The binder covers a patch of a C-type lectin-like protein from Testudinoidea where a strand with exposed backbone lies beside a helix bearing aromatic and charged side chains.

Target sequence: MEPVTYFSLCLLGCLICSHSLAAPPLSAGAQAVACPTGWFSFHDTCYRFFYQEKNWMEAEAHCQHQRHGAHLISIQSPGENKMLAHYIKEYHKKNRAVWIGLSDPTEDQGWRWTDNSMLSFTAWEKGQPNNLKANEHCAGSSPDSGFQKWHDYPCEERFSFICKHKP

The starting 80-residue minibinder: MSEVEKVFKEAYEVLKKVAKEHGLAAELMGFAIPIPIDENSEYVVLVFYNVEKKIYFLFLGTLSKKGEWKDLDKIEVPIQ

Modelled complex:
Amino acid sequence: MEPVTYFSLCLLGCLICSHSLAAPPLSAGAQAVACPTGWFSFHDTCYRFFYQEKNWMEAEAHCQHQRHGAHLISIQSPGENKMLAHYIKEYHKKNRAVWIGLSDPTEDQGWRWTDNSMLSFTAWEKGQPNNLKANEHCAGSSPDSGFQKWHDYPCEERFSFICKHKP
Amino acid sequence: MSEVEKVFKEAYEVLKKVAKEHGLAAELMGFAIPIPIDENSEYVVLVFYNVEKKIYFLFLGTLSKKGEWKDLDKIEVPIQ
């Protein structure tokens, strides 16, 4: 009956291993090391809010100068959008929009993320984008929506902004 | 102790360790602490630091693998 005995011991060992094998999640310390100092770390992605107001093009340039491959934020899911709303509300104390990396560079409603991410998730406010007289070709998170919905704005407007970098 | 309280207690211990080891940058920096629920979902504690008030704001939500977020709770934690 040796095979049965060996089999029973193996099962018991697996059960004991199961109770003790729960590895802790990767600590926030490891995530903090993966991002530059001053950046918010979430799911292997780094984010930074800049409260100094810039027009859209200046904001995008500022992000790119922070790190190679950094851009104004692309928002890819409802969860990322909600996290950003919490982040913005914590630090943004003015009733003003916040630039995101969405623009219409050909001015024909061909919206695209500056980091070339797929435009699959959207959070436009109802009735947006409205392109008031072909003068609104950049997007921001709206303060009136608690930063959960997007509006188009003139790209020359000066707003705070968020940079995103995937290391 | 409630599940939410256990999650915040775990997150607070991580926050203390991170602050000690890395010296969290002030005003606009924070991080997320993921705590697995199962293979398809996790608790997420968003940690935000407010320099002026010298506190952390901790926001708890759940996040599914498909990116769906649900807010649960929030606490403020003084730094020491």
């Amino acid at each position: 009956m040796e095979p049965v005995t060996y089999f029973s011991l193996c099962l018991l060992g697996c059960l004991i291993c199961s109770h003790s094998l729960a590895a802790p999640p990767l600590s926030a310390g490891a995530q903090a090391v993966a991002c530059p100092t001053g950046w918010f770390s979430f799911h292997d992605t780094c984010y930074r809010f800049f409260y100094q107001e810039k027009n859209w093009m200046e904001a995008e340039a500022h992000c790119q100068h922070q790190r190679h491959g950094a851009h104004l934020i692309s928002i890819q899911s409802p969860g990322e959008n909600k996290m950003l709303a919490h982040y913005i509300k914590e630090y943004h104390k003015k009733n003003r929009a916040v630039w995101i990396g969405l623009s219409d560079p050909t001015e024909d409603q061909g919206w695209r993320w500056t980091d070339n991410s797929m435009l699959s998730f959207t959070a436009w406010e109802k009735g947006q984008p409205n392109n008031l007289k072909a003068n609104e070709h950049c997007a921001g998170s709206s303060p009136d929506s608690g930063f959960q919905k997007w509006h188009d704005y003139p790209c020359e407007e000066r707003f705070s902004f968020i940079c995103k970098h995937k290391p | 102790m409630s599940e939410v309280e256990k999650v915040f207690k775990e997150a607070y211990e991580v926050l203390k360790k991170v602050a000690k080891e890395h010296g969290l940058a002030a005003e606009l920096m924070g991080f997320a602490i993921p705590i697995p629920i199962d293979e398809n979902s996790e608790y997420v504690v968003l940690v935000f630091y407010n320099v002026e008030k010298k506190i952390y704001f901790l926001f708890l939500g759940t996040l599914s693998k498909k990116g769906e977020w649900k807010d649960l709770d929030k606490i403020e934690v003084p730094i020491q």

All structures and mutation effects come from computation, and none is measured experimentally. Each design mutates the template, the best binder so far. Residues belong to the binder unless marked as the target's.

Design 1 makes F31I, P34F and Y49T, and is a far poorer predicted binder. In the template, F31 rests on target S41, P34 only grazes the target, and the Y49 backbone hydrogen-bonds to target Y91. The mutant has no reliable pose, so its contacts cannot explain the loss.

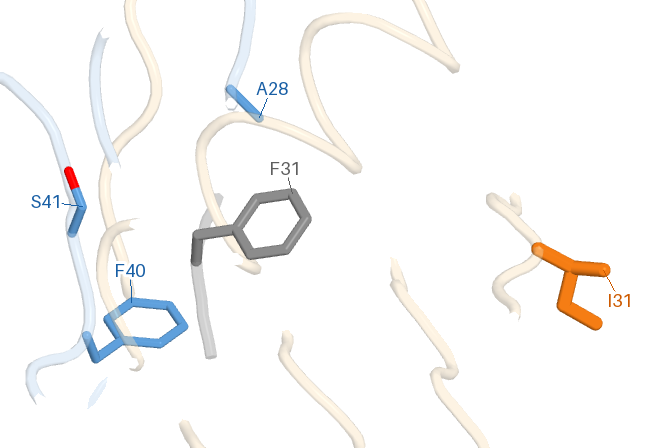
F31I is overlaid on the template pose near target F40 and S41, with the old side chain gray, the new orange and the target blue. Here and below, any dashes link polar atoms that lie close in one sampled model; the text counts only contacts that most of the models share.

Design 2 pairs M29Q with F31I, and predicted affinity falls. M29 lies against target G38 and W39, so both mutations alter packing along one stretch of the target. With the new pose uncertain, their effects cannot be separated.

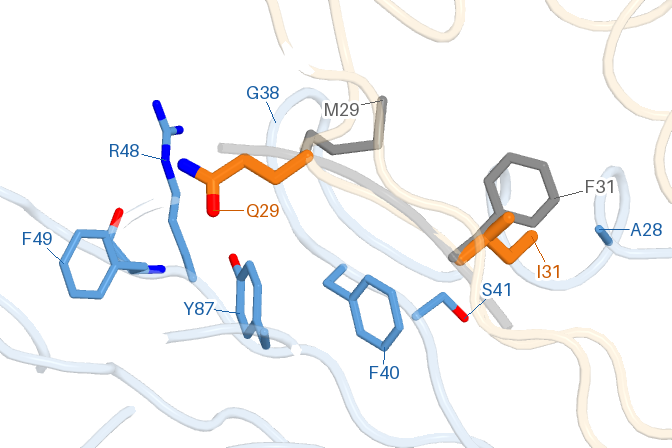
M29Q and F31I are overlaid on the template pose near target G38, S41 and Y87.

Design 3 combines M29Q, P34F and F57R, and predicted affinity rises sharply. Q29 hydrogen-bonds to target Y87, and the larger F34 reaches target F42 and H43. Where F57 merely leaned on target E90, R57 forms a salt bridge, plausibly a better match for an acidic neighbor. The pose shifts, bringing W69 onto target F42 and M83. No single mutation can be credited, and all three enter the template.

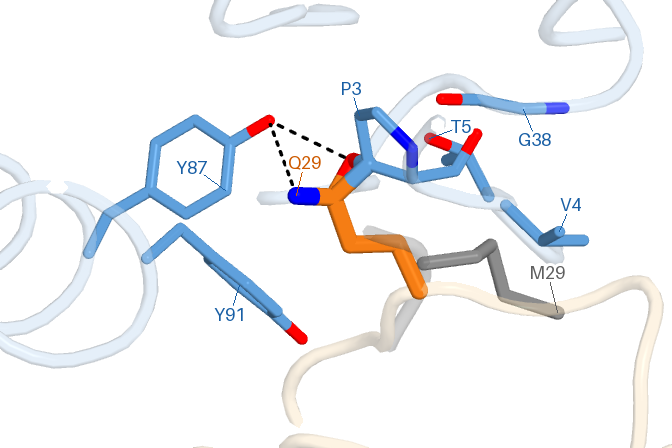
M29Q is shown near target Y87 and Y91, with the old binder laid onto the new pose.

Design 4, with E27K, Y49Q and R57P, is computed to be strongly unfavorable. E27 has little contact to lose, but R57 pairs with target E90. Proline removes that charge and may distort the strand, though no dependable pose confirms this.

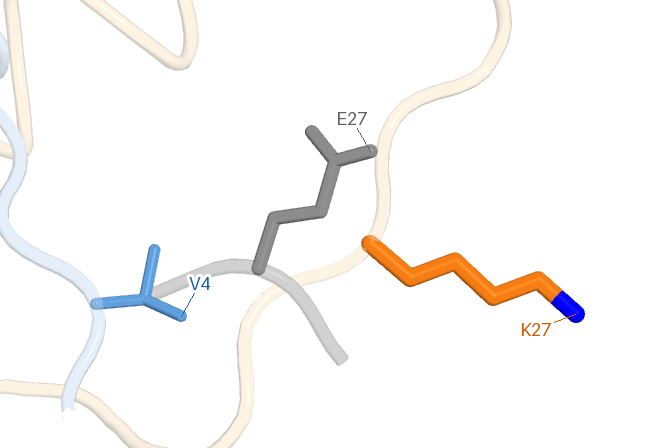
E27K is overlaid on the template pose near target V4.

Design 5 makes A26K and Y49T, and is a better predicted binder. Position 26 has no steady target contact before or after, and T49 keeps the backbone hydrogen bond to target Y91, so that bond does not require tyrosine. The pose shifts, but these contacts leave the gain unexplained. Both mutations carry forward.

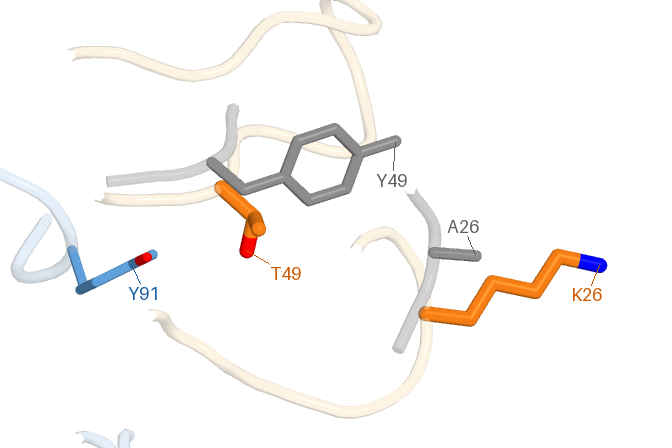
Y49T and A26K are shown with target Y91.

Design 6 introduces G30Y, F48N and E52Y, and predicted affinity falls steeply. In the template, E52 makes no steady contact, G30 pairs backbone to backbone with target S41, and F48 nestles among target F40, H86, Y87, E90 and Y91. The mutant cannot be placed reliably. Tyrosine may crowd the strand pairing, while small, polar asparagine would probably leave the largely aromatic pocket underfilled.

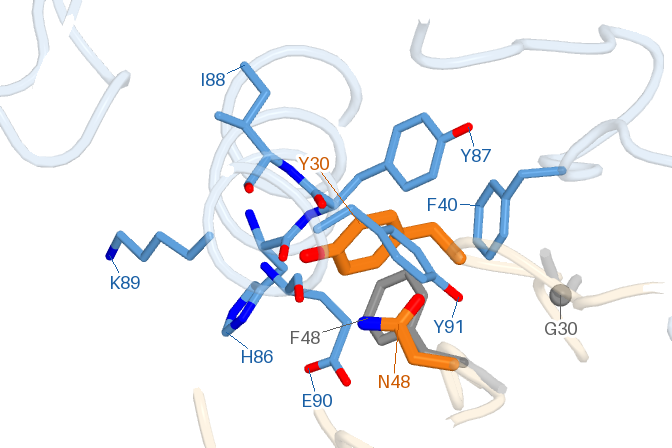
G30Y and F48N are overlaid on the template pose near target F40, Y87 and Y91.

Design 7, carrying E27R, Q29L and D71P, is a much poorer predicted binder. E27 sits against target T37 and G38, Q29 hydrogen-bonds to target Y87, and D71 makes a salt bridge to target K82 and a hydrogen bond to target H86. No clear pose emerges, but neither leucine nor proline can supply those side-chain bonds.

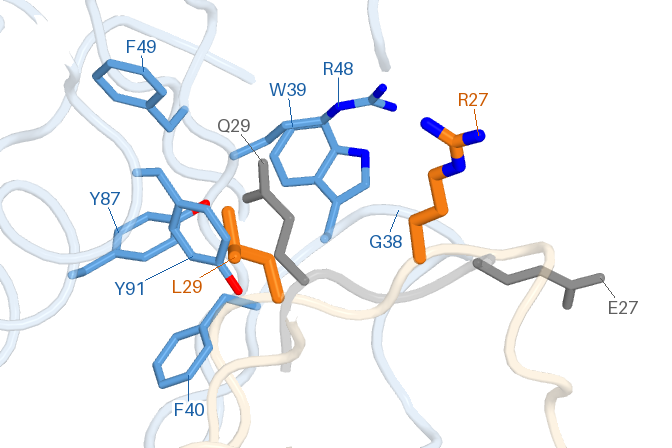
Q29L and E27R are overlaid on the template pose near target G38, Y87 and Y91.

Design 8 makes L46V, R57Y and F59T, and is computed to be highly unfavorable. L46 covers target F42, M83 and H86, and F59 also rests on that histidine. Smaller side chains likely thin this packing, while tyrosine gives up the salt bridge to target E90. The new pose is unresolved.

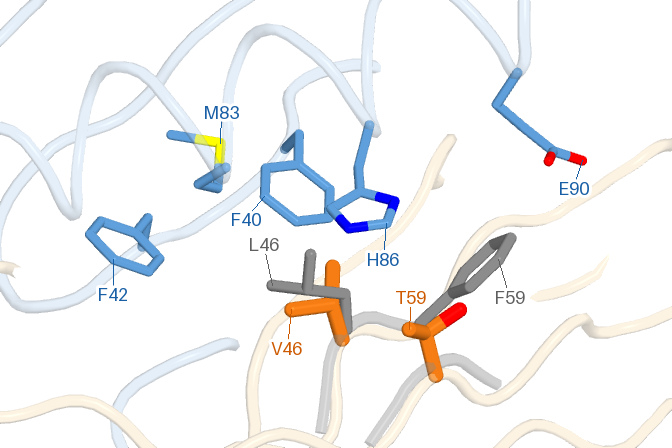
L46V and F59T are overlaid on the template pose near target F42, M83 and H86.

With I33E, T49S and L63F, design 9 is a far poorer predicted binder. I33 has no steady target contact, T49 bonds through its backbone, and L63 only brushes target H43 and G79. These contacts explain little, and the mutant lacks a trustworthy pose. Disruption of the binder's own fold is one possibility.

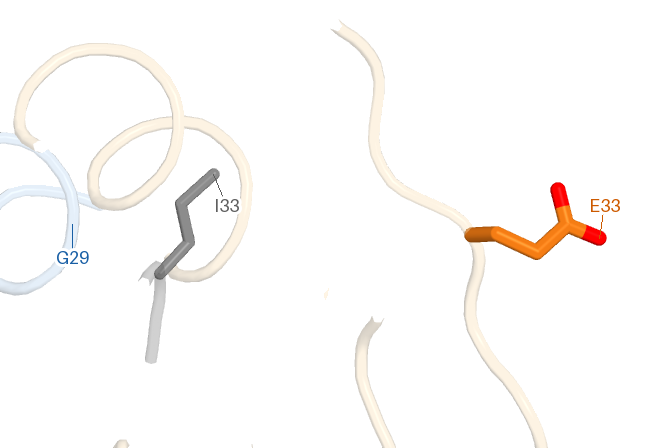
I33E is overlaid on the template pose near target G29.

Design 10 combines E52K, R57G and F59H, and predicted affinity falls sharply. Glycine cannot pair with target E90 and tends to loosen strands, while histidine offers target H86 a more polar partner than phenylalanine. Either could contribute, but the complex is too uncertain to say.

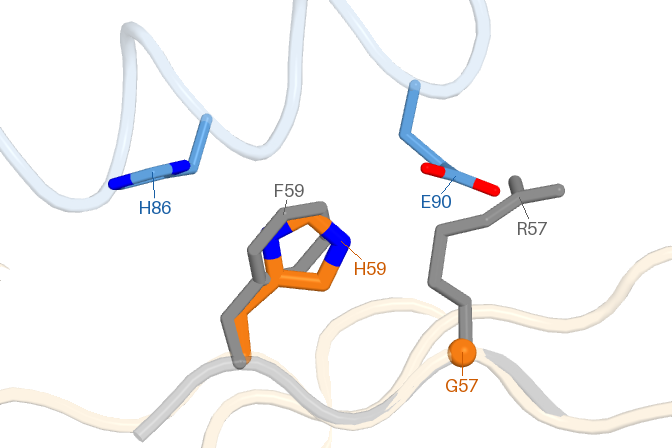
F59H and R57G are overlaid on the template pose near target H86 and E90.

Design 11 makes K26A, F31I and T49V, and is computed to be favorable. A26 skims target T37 and G38, I31 settles on target S41 where F31 had only slight contact, and V49 retains the backbone bond to target Y91. As the pose shifts, E27 leaves target T37 and G38 for target Y91, Q29 loses its bond to target Y87, and L28 gains target F49 and Y51. The added packing may outweigh the lost hydrogen bonds. This becomes the template. F31I also appears in designs 1 and 2, so its value cannot be judged apart from its partners.

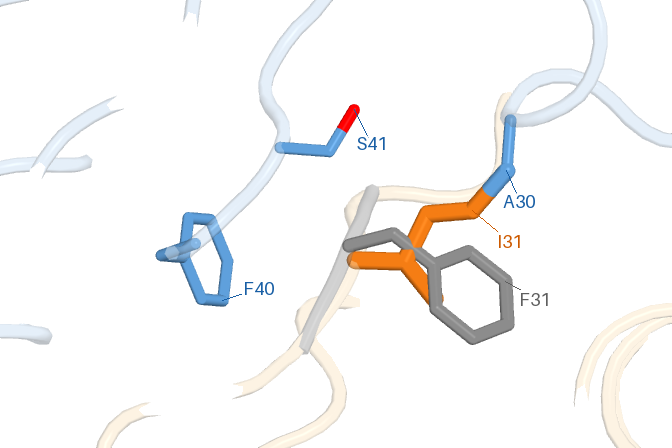
F31I is shown near target F40 and S41, with the old binder laid onto the new pose.

Design 12, with K9P, F48Y and D71N, is a much poorer predicted binder. K9 has no steady target contact, but proline could break its helix. Tyrosine adds a hydroxyl to the pocket that F48 fills, and asparagine removes the charge facing target K82. Without a credible pose, all three remain suspects.

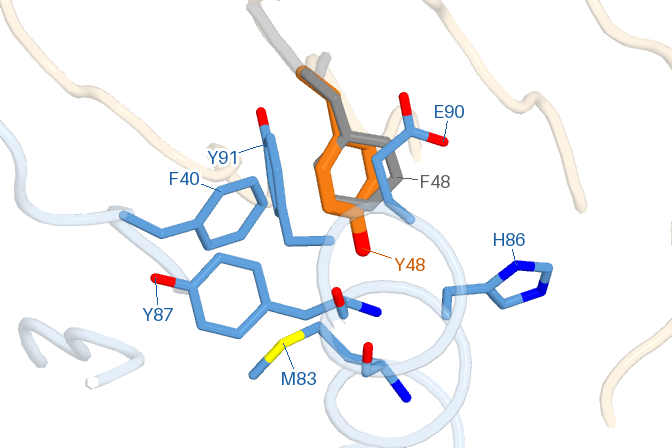
F48Y is overlaid on the template pose among target F40, H86, Y87, E90 and Y91.

Design 13 introduces G30V, I31N and I35T, and is computed to be strongly unfavorable. G30 and I31 both engage target S41, whereas I35 makes no steady contact. No firm pose results. As in design 6, a side chain at position 30 may obstruct backbone pairing, and asparagine may pack less well than isoleucine.

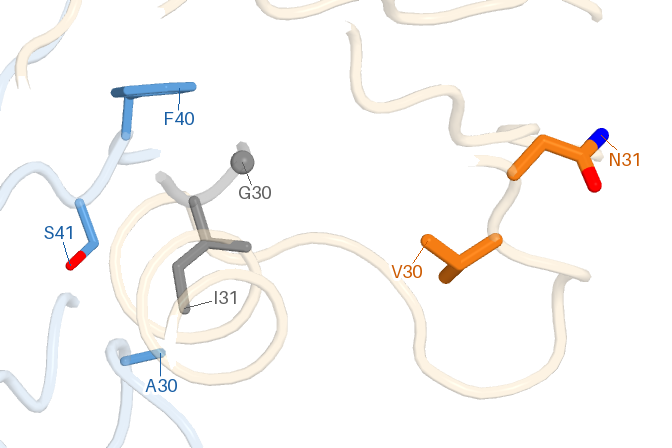
I31N and G30V are overlaid on the template pose near target F40 and S41.

Design 14 pairs K9R with E10R, and predicted affinity falls steeply. Neither helix position steadily touches the target before or after, yet the pose moves. E27 loses its packing on target Y91, L28 on target Y51, and Q29 on target T37. Hydrogen bonds form from the Q29 backbone to target Y91 and from E42 to target H43. The effect appears indirect, and its cause is unclear.

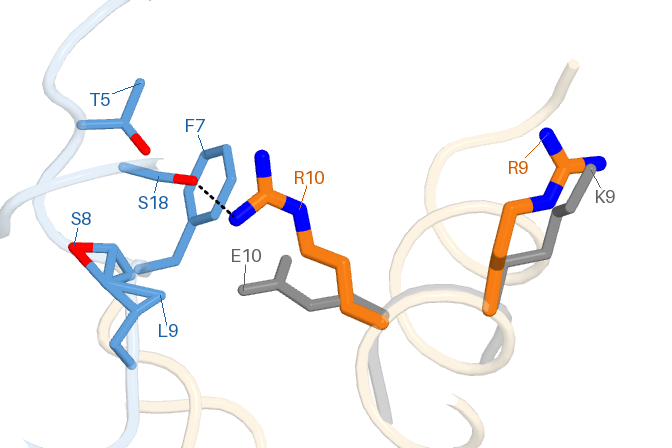
E10R and K9R are shown with target F7, S8 and L9, the old binder laid onto the new pose.

Design 15 makes Q29L, A32N and I35M, and is a far poorer predicted binder. Q29 rests on target T37 and G38, whereas L29 makes only glancing contacts. N32 still touches target F42 and bonds to the backbone of target S41, but the backbone-to-backbone bond of A32 is gone. In the shifted pose, M35 reaches target A30 and L63 meets target H43, while E27 leaves target Y91 and L28 leaves target F49 and Y51. The new contacts apparently do not repay the lost pairing and loop packing.

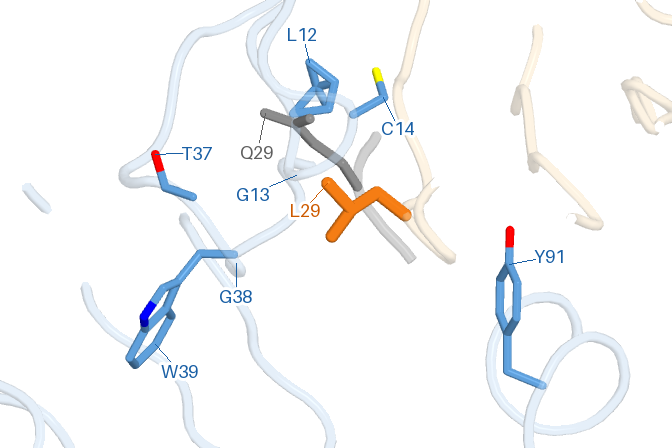
Q29L is shown with target T37, G38, W39 and Y91.

Design 16, with K9V and E27A, is computed to be highly unfavorable. Position 9 still makes no steady contact. E27 lies against target Y91, while A27 instead pairs with the backbone of target G38. The pose shifts and Q29 bonds to target Y87 and Y91, but L28 loses target F49, Y51 and Y91. Again, added hydrogen bonds seem not to make up for lost loop packing.

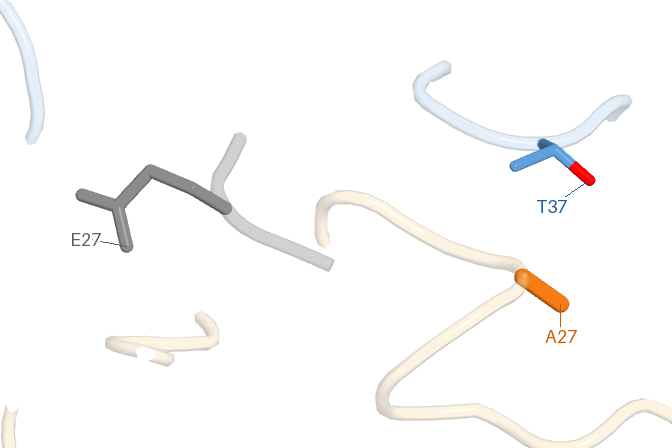
E27A is shown near target T37, with the old binder laid onto the new pose.

The best overall is design 11, a far better predicted binder than the start, with a confidently modelled interface. Its net mutations are M29Q, F31I, P34F, Y49V and F57R.

Final sequence: MSEVEKVFKEAYEVLKKVAKEHGLAAELQGIAIFIPIDENSEYVVLVFVNVEKKIYRLFLGTLSKKGEWKDLDKIEVPIQ

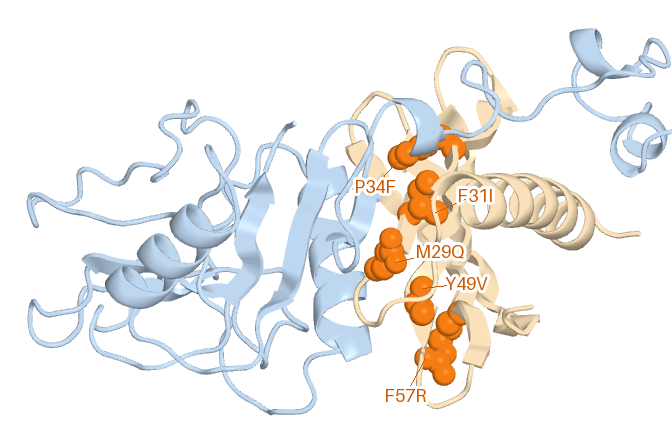
The final complex shows the target in pale blue and the binder in pale orange, with side chains that differ from the start as orange spheres.

The predictions favor a binder that pairs a strand with the backbone of target S41, using small G30 and A32, while hydrophobic I31 rests on that serine and aromatic F34 covers target F42 and H43. Along the target helix they favor substantial nonpolar side chains: F48 in the pocket around target F40, Y87 and Y91, L46 and F59 on target H86, and W69 on target K82 and M83. Complementary charges flank this core, with R57 facing target E90 and D71 facing target K82. Position 49 bonds to target Y91 through its backbone, which tyrosine, threonine and valine all allow. In the loop, the preferred pose sets E27 on target Y91 and L28 against target F49, Y51 and Y91.

Because the mutations come in groups, the cautions are inferences. The predictions disfavor bulk at positions 30 and 32, smaller or more polar residues in the nonpolar core, loss of either salt bridge, new prolines in strands or the helix, and changes, even distant ones, that draw L28 off its aromatic patch.